The target is the pyocin activator protein PrtN from Vibrio.

Target sequence: MNEQALKKRIVLVTQQYGAEIPVKNICQRYFNCSVKTANERIKARTFALPAFRTTGTNSGDFFVAAEDLAELIETQRANAKAEWEAANSIH

Starting binder: NEEEEERSEEREKRLRQLRWLIRRVISLLIDLARGRGGLSPETRRREERELRALLVSFIRQYRRVVASS

Here is the predicted structure of the unmutated complex.
Amino acid sequence: MNEQALKKRIVLVTQQYGAEIPVKNICQRYFNCSVKTANERIKARTFALPAFRTTGTNSGDFFVAAEDLAELIETQRANAKAEWEAANSIH
Amino acid sequence: NEEEEERSEEREKRLRQLRWLIRRVISLLIDLARGRGGLSPETRRREERELRALLVSFIRQYRRVVASS
Repeated sequence: MNEQALKKRIVLVTQQYGAEIPVKNICQRYFNCSVKTANERIKARTFALPAFRTTGTNSGDFFVAAEDLAELIETQRANAKAEWEAANSIH
Repeated sequence: NEEEEERSEEREKRLRQLRWLIRRVISLLIDLARGRGGLSPETRRREERELRALLVSFIRQYRRVVASS
């Protein structure tokens, strides 16, 4: 993992979504699912990122940390670039 | 009143966020200037340009929030 690329990604994600990000704001874009499906996955411990509530109860929105989303995105970007480079290698 | 306090708290939260973002971009620019990451000269110039654009954007946003009191 390129540390500087990750730190830059954290800046971009935090600027766009804030430090604590409601899952409802990102579930479609990054996980191609409804908020209902995302909530079900979080409760079942199968969601792709750690999620938490800020209320201390079984109600309220789920959030993810900006740094965790940034790490996911940067990992996906790096993997895609490596695959692209392999497919486009001259030798 | 309570409504004015809520708006003031939200503005202060936004200002803290923008200050944090400004500091992080400055730190990245310093790392880049010290040659961290082993980037080619062209890649380093591109990254520098992008980080400076972010910095300007965050400073403009900060000034706008301060001016909106």

All structures and binding effects described here, however plausible, are computed predictions rather than measurements.

What does D31->T/L54->M/Q61->L do to the binder? Its L54, in the second helix, rests against the target's L12, while D31 and Q61 graze the target's Q4 and Q15.

Result: The modelled interface deteriorates sharply, and the mutant cannot be reliably placed. Flexible methionine may fit L12 less snugly than leucine, but any of the changes could be responsible.

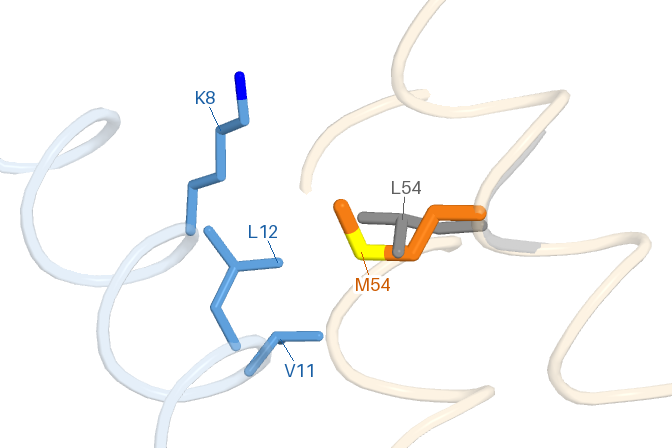
L54->M overlaid on the parent's pose near target K8, V11 and L12, with the old side chain gray, the new one orange and target residues blue. Only one of the repeated predictions is pictured each time, with dashes for its possible hydrogen bonds; some don't hold up in repeat predictions, and the text doesn't count them.

How about Q17->D/F58->Y? Q17, in the binder's first helix, brushes the target's T14 and G18; F58, in the second, lies against target V11 and Q15.

Result: This pair is expected to reduce affinity greatly, and no dependable binding mode emerges. Tyrosine's hydroxyl may be hard to accommodate, or aspartate may weaken the helix.

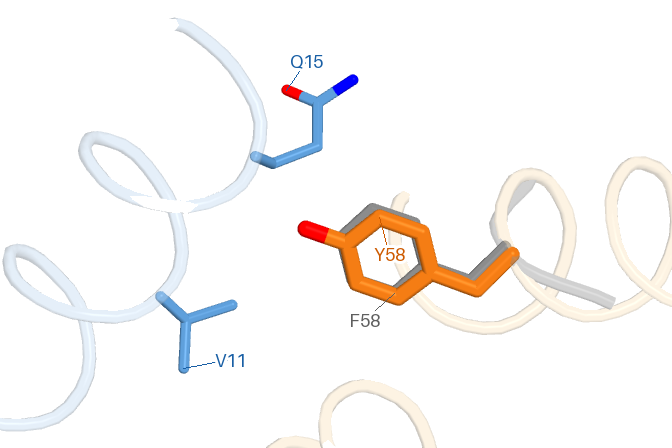
F58->Y beside target V11 and Q15.

What follows from W20->L/E50->G? The first helix's W20 covers the target's T14, and the second helix's E50 forms a salt bridge with target K8.

Result: The mutant is predicted to be very harmful, leaving its placement uncertain. Leucine offers less surface than tryptophan, while glycine removes a charge partner and tends to loosen helices.

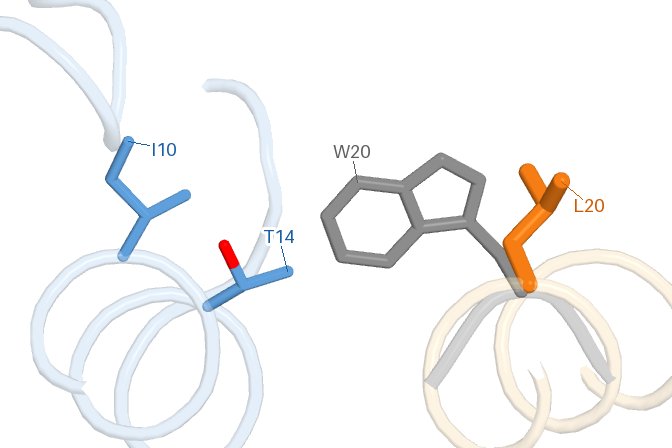
W20->L beside target I10 and T14.

And V25->E/L32->Q/L54->A? V25 and L32, in the first helix, lightly touch the target's V11 and Q4, while L54 meets target L12.

Result: The modelled interface deteriorates badly, with no convincing arrangement. Alanine probably falls short of L12, and glutamate would bring a charge near the nonpolar V11.

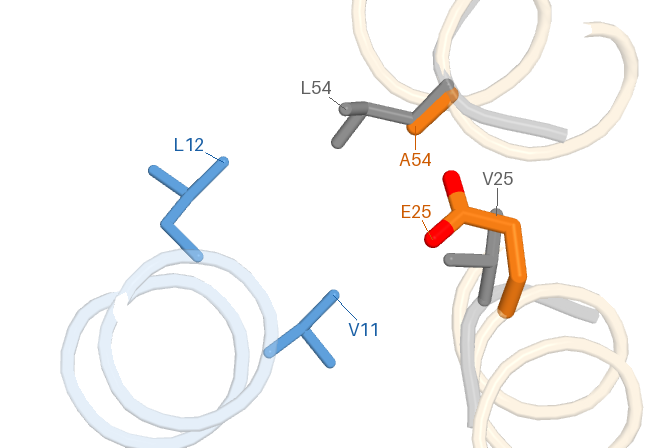
L54->A and V25->E overlaid on the parent's pose near target V11 and L12.

Does E6->R/R36->K matter? E6, early in the first helix, has no lasting target contact; R36, in the connecting loop, skims the target's Q4.

Result: The pair is predicted to be harmless but no better, and is not kept. Neither new residue holds a contact, suggesting that both positions are peripheral.

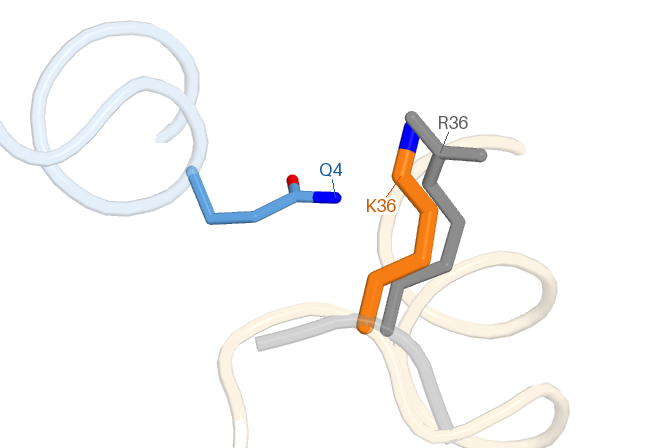
R36->K near target Q4.

What happens with R24->D/R36->Y/L54->P? The first helix's R24 leans on the target's V11, R36 grazes target Q4, and L54 contacts target L12.

Result: A large reduction in affinity is expected, and the complex is poorly defined. Proline likely disrupts the second helix, and aspartate lacks the long carbon stem that arginine can lay against valine.

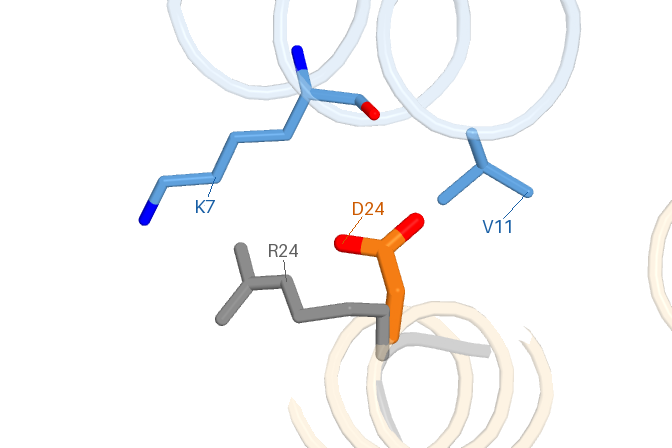
R24->D overlaid on the parent's pose near target K7 and V11.

How does L54->F/F58->N fare? These binder residues sit one turn apart, covering the target's L12 and its V11 and Q15, respectively.

Result: It is predicted to be severely harmful, yielding no trustworthy pose. Phenylalanine may crowd L12, while small, polar asparagine would cover V11 poorly.

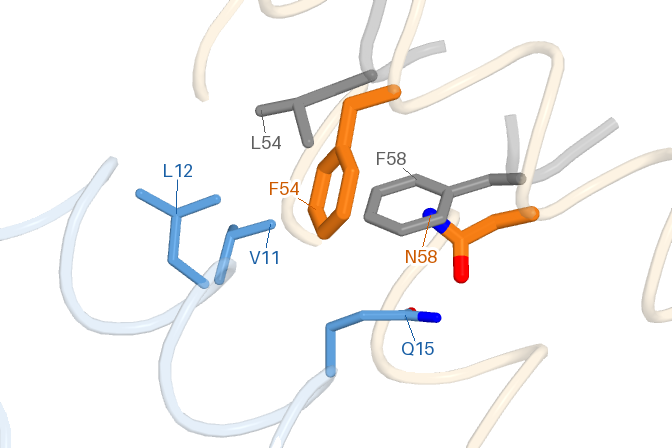
L54->F and F58->N beside target V11, L12 and Q15.

What about R36->K/R44->A? R36 just reaches the target's Q4, and R44, early in the second helix, makes no regular target contact.

Result: This mutant is expected to enhance affinity and becomes the parent sequence. K36 still grazes Q4 and A44 holds no contact, so the contacts do not explain the gain. Alanine might stabilize the helix, though that change is never tested alone.

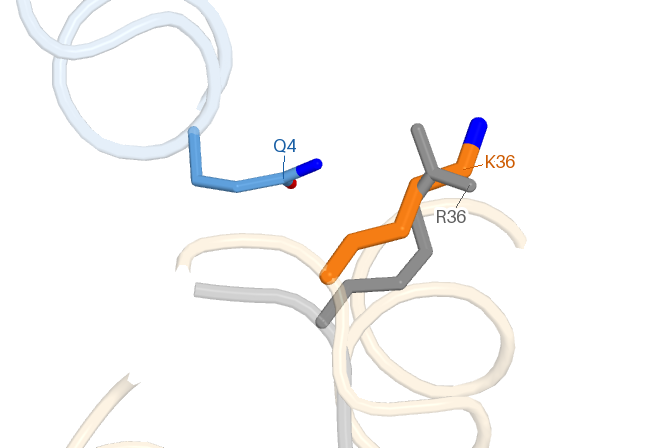
R36->K near target Q4.

What is the effect of L21->I/F58->S? L21, in the first helix, spans the target's V11, T14 and Q15, sharing V11 and Q15 with F58.

Result: The modelled interface deteriorates. I21 keeps T14 and Q15, and S58 only brushes Q15. Both lose V11, and although the binder's W20 now reaches it, that apparently does not compensate.

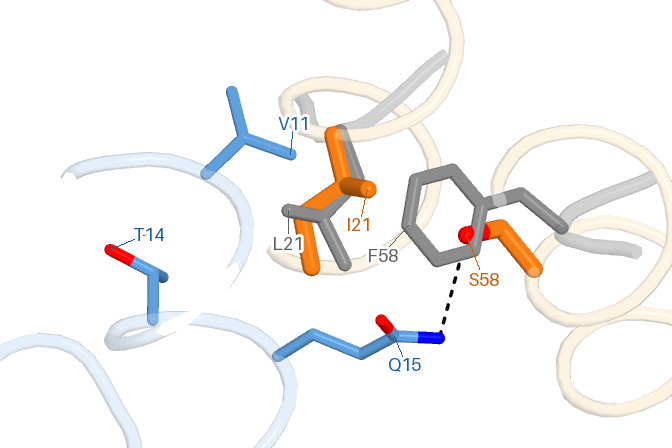
L21->I and F58->S beside target V11, T14 and Q15.

And L21->P/L28->V? L21 covers the target's V11, T14 and Q15; L28, two turns along, lies against target K7 and K8.

Result: Affinity is expected to fall steeply, and no reliable complex is found. Proline probably distorts the first helix, and shorter valine may miss the lysines' carbon stems.

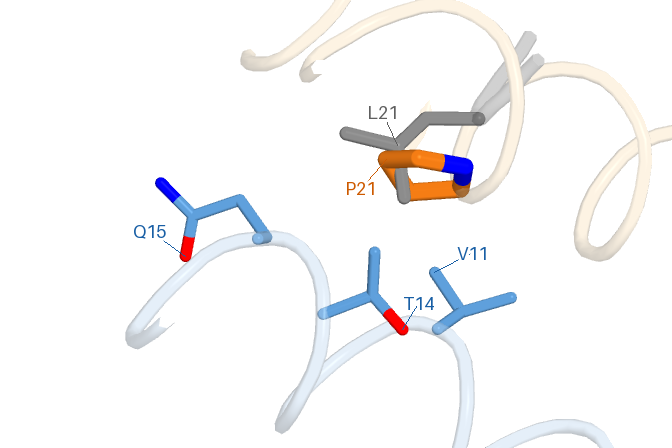
L21->P overlaid on the parent's pose near target V11, T14 and Q15.

Where does L28->Q/K36->L/Q61->L lead? L28 rests on the target's K7 and K8, while K36 and Q61 skim target Q4 and Q15.

Result: The combination is predicted to be highly harmful, with its position on the target unresolved. Polar glutamine may suit the lysine stems poorly, though Q61->L also appeared in an earlier unfavorable mutant.

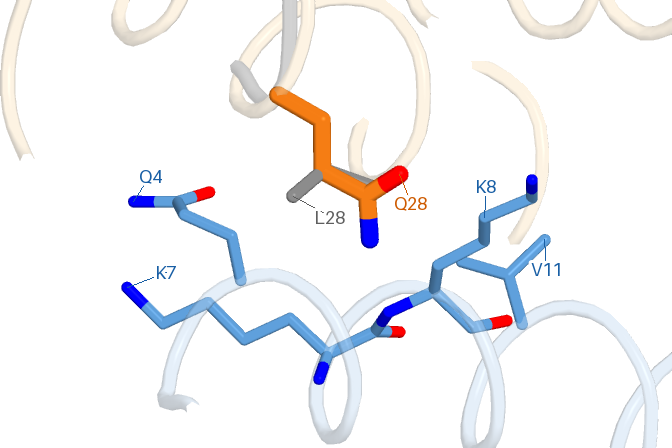
L28->Q overlaid on the parent's pose near target Q4, K7, K8 and V11.

What does E6->R do by itself? This reverses a binder charge at a position with no persistent target contact.

Result: The modelled interface is essentially unchanged, and the parent sequence stays. R6 also finds no partner, which presumably explains the indifference.

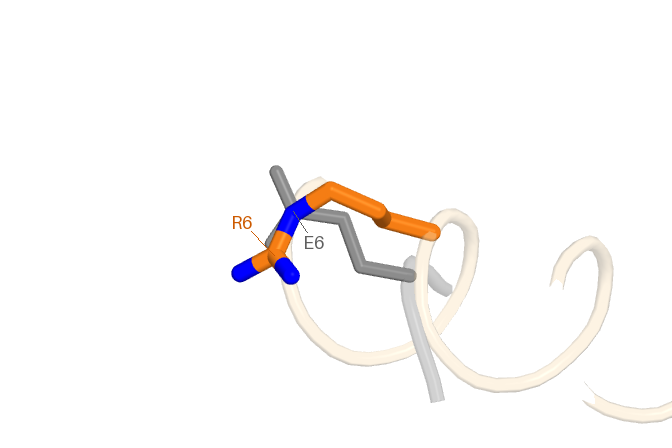
E6->R, with no target residue near enough to draw.

And T43->E by itself? T43 lies near the start of the binder's second helix, without a stable target contact.

Result: The change is predicted to be helpful and joins the parent sequence. E43 makes no steady contact either, so any explanation is indirect: a negative charge near a helix's amino end can stabilize it.

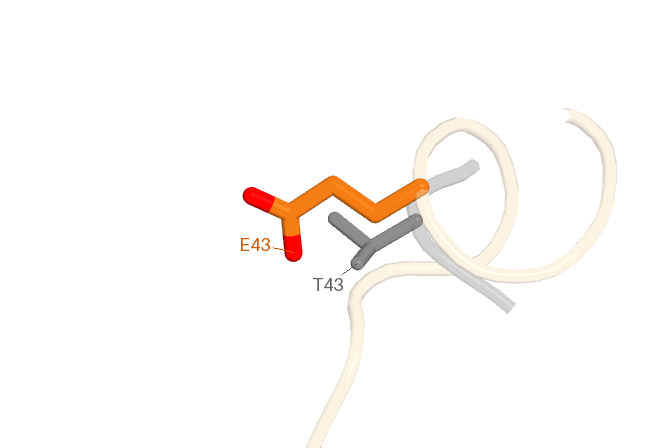
T43->E, with no target residue near enough to draw.

What comes of Q17->E/V25->A/L28->H? Q17 brushes the target's T14, G18 and A19, V25 grazes target V11, and L28 meets target K7 and K8.

Result: The modelled interface deteriorates drastically, leaving no credible pose. Histidine may fit the lysine stems poorly, in keeping with the other mutants lacking L28, but the accompanying changes could contribute.

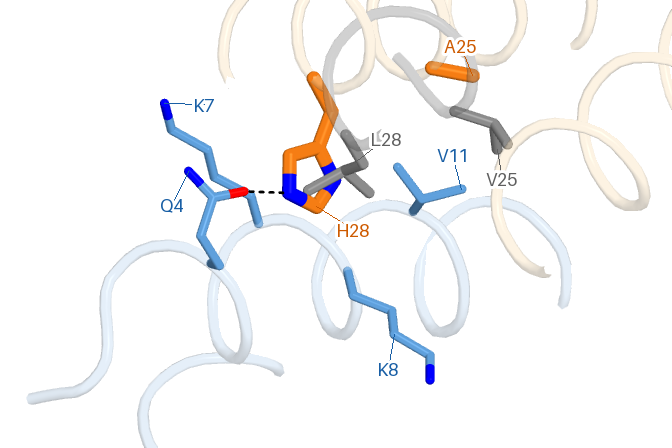
L28->H and V25->A beside target Q4, K7, K8 and V11.

How does W20->F/V25->T/L39->Y behave? W20 covers the target's T14, V25 lightly touches target V11, and the loop's L39 has no consistent contact.

Result: The trio is expected to enhance affinity, and all three enter the parent sequence. F20 and T25 preserve the old contacts, while Y39 settles against the target's Q4 and K36 leaves it. The binder's L28 now also presses on Q4 and hydrogen-bonds to it through its backbone, and E50 nestles against target K8. A firmer hold around Q4 is a plausible reason, although no change is isolated.

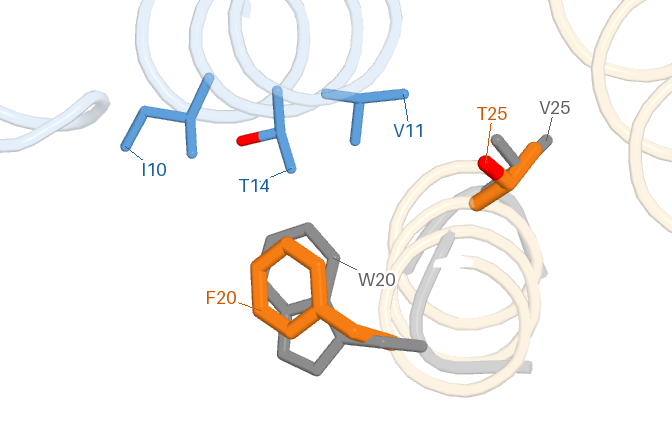
W20->F and V25->T beside target I10, V11 and T14.

What about R24->Y/Y39->F/F58->L? R24 by now only grazes the target's V11, Y39 lies on target Q4, and F58 covers target V11 and Q15.

Result: Predicted affinity drops heavily. F39 retains Q4, Y24 meets K7 and V11, and the binder's Q17, L51 and L54 gain contacts with target T14, K8 and V11, respectively. However, L58 loses V11, F20 loses T14, and E50 no longer lies snugly against K8. The new contacts seem poor substitutes for the old fit.

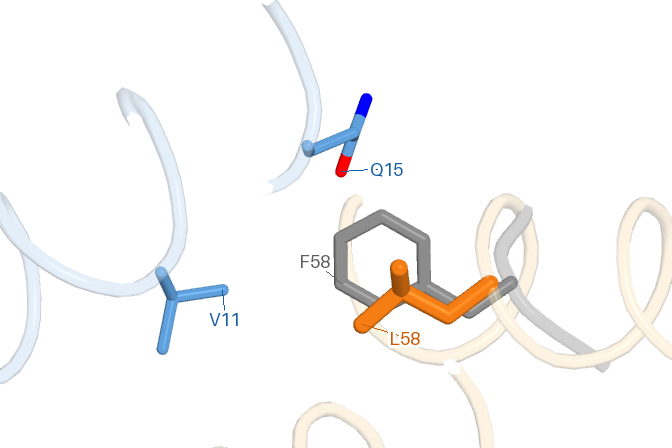
F58->L beside target V11 and Q15.

What does L21->I/L54->K/F58->W bring? Together, the three original binder residues cover the target's V11, L12, T14 and Q15.

Result: The mutant is predicted to be strongly harmful and cannot be positioned with confidence. Lysine would put a charge beside nonpolar L12, and tryptophan may be too bulky.

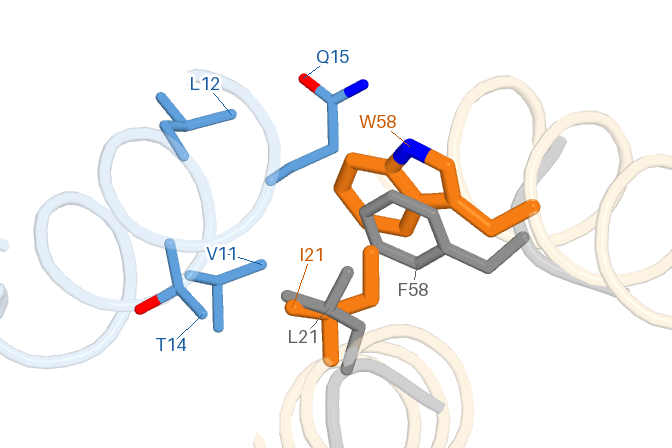
L21->I and F58->W beside target V11, L12, T14 and Q15.

How does E47->M/F58->M turn out? The second helix's E47 both rests against the target's K8 and forms a salt bridge with it; F58 covers target V11 and Q15.

Result: The modelled interface deteriorates greatly. M47 still touches K8 but cannot pair with its charge, and M58 keeps only Q15. The binder's Y39 gains hydrogen bonds to target N2 and the A5 backbone, but F20 loses target T14 and L28 loses target Q4. These losses probably outweigh the gains.

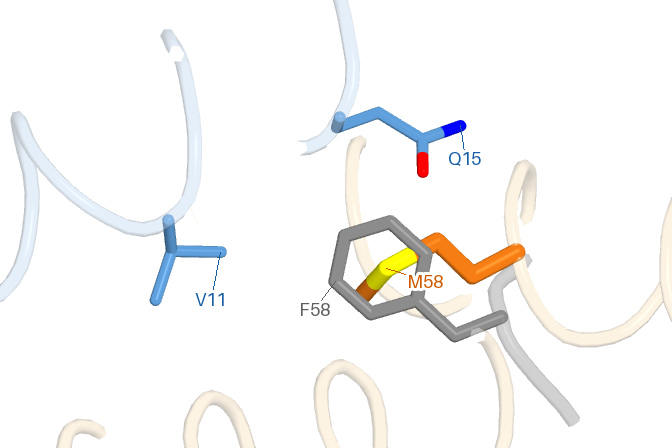
F58->M beside target V11 and Q15.

The best design carries W20->F/V25->T/R36->K/L39->Y/T43->E/R44->A. It has a confidently modelled interface and is expected to bind far better than the starting binder.

Final binder: NEEEEERSEEREKRLRQLRFLIRRTISLLIDLARGKGGYSPEEARREERELRALLVSFIRQYRRVVASS

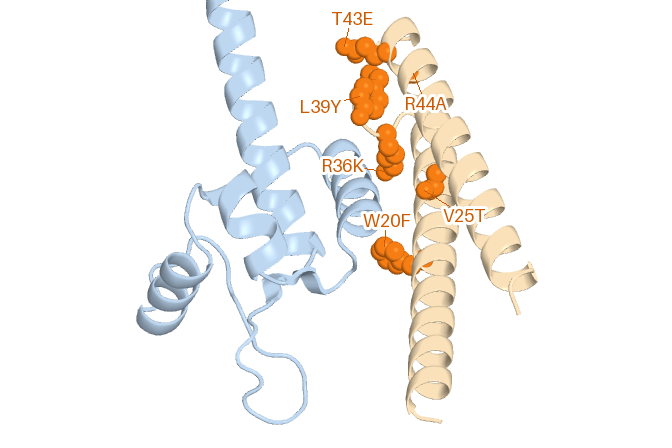
The final complex, with the target pale blue, the binder pale orange and side chains that differ from the start as orange spheres.

The predictions favor nonpolar cover for the target's helical face: binder L21 and F58 over V11 and Q15, L54 against L12, and an aromatic residue at binder position 20 on T14. The target's K7 and K8 suit the binder's L28 along their stems, with glutamates at 47 and 50 pairing with K8's charge. Nearby, binder Y39 and L28 hold target Q4, and the backbone of binder G37 hydrogen-bonds to target N2. Away from the interface, binder E43 is favored and position 6 accepts either charge.

The models argue against prolines within the helices, removing the partners of target K8, and replacing binder L21, L28, L54 or F58. Every mutant altering one of those four fares worse in the predictions, although each carries other changes too, so their individual importance remains an inference.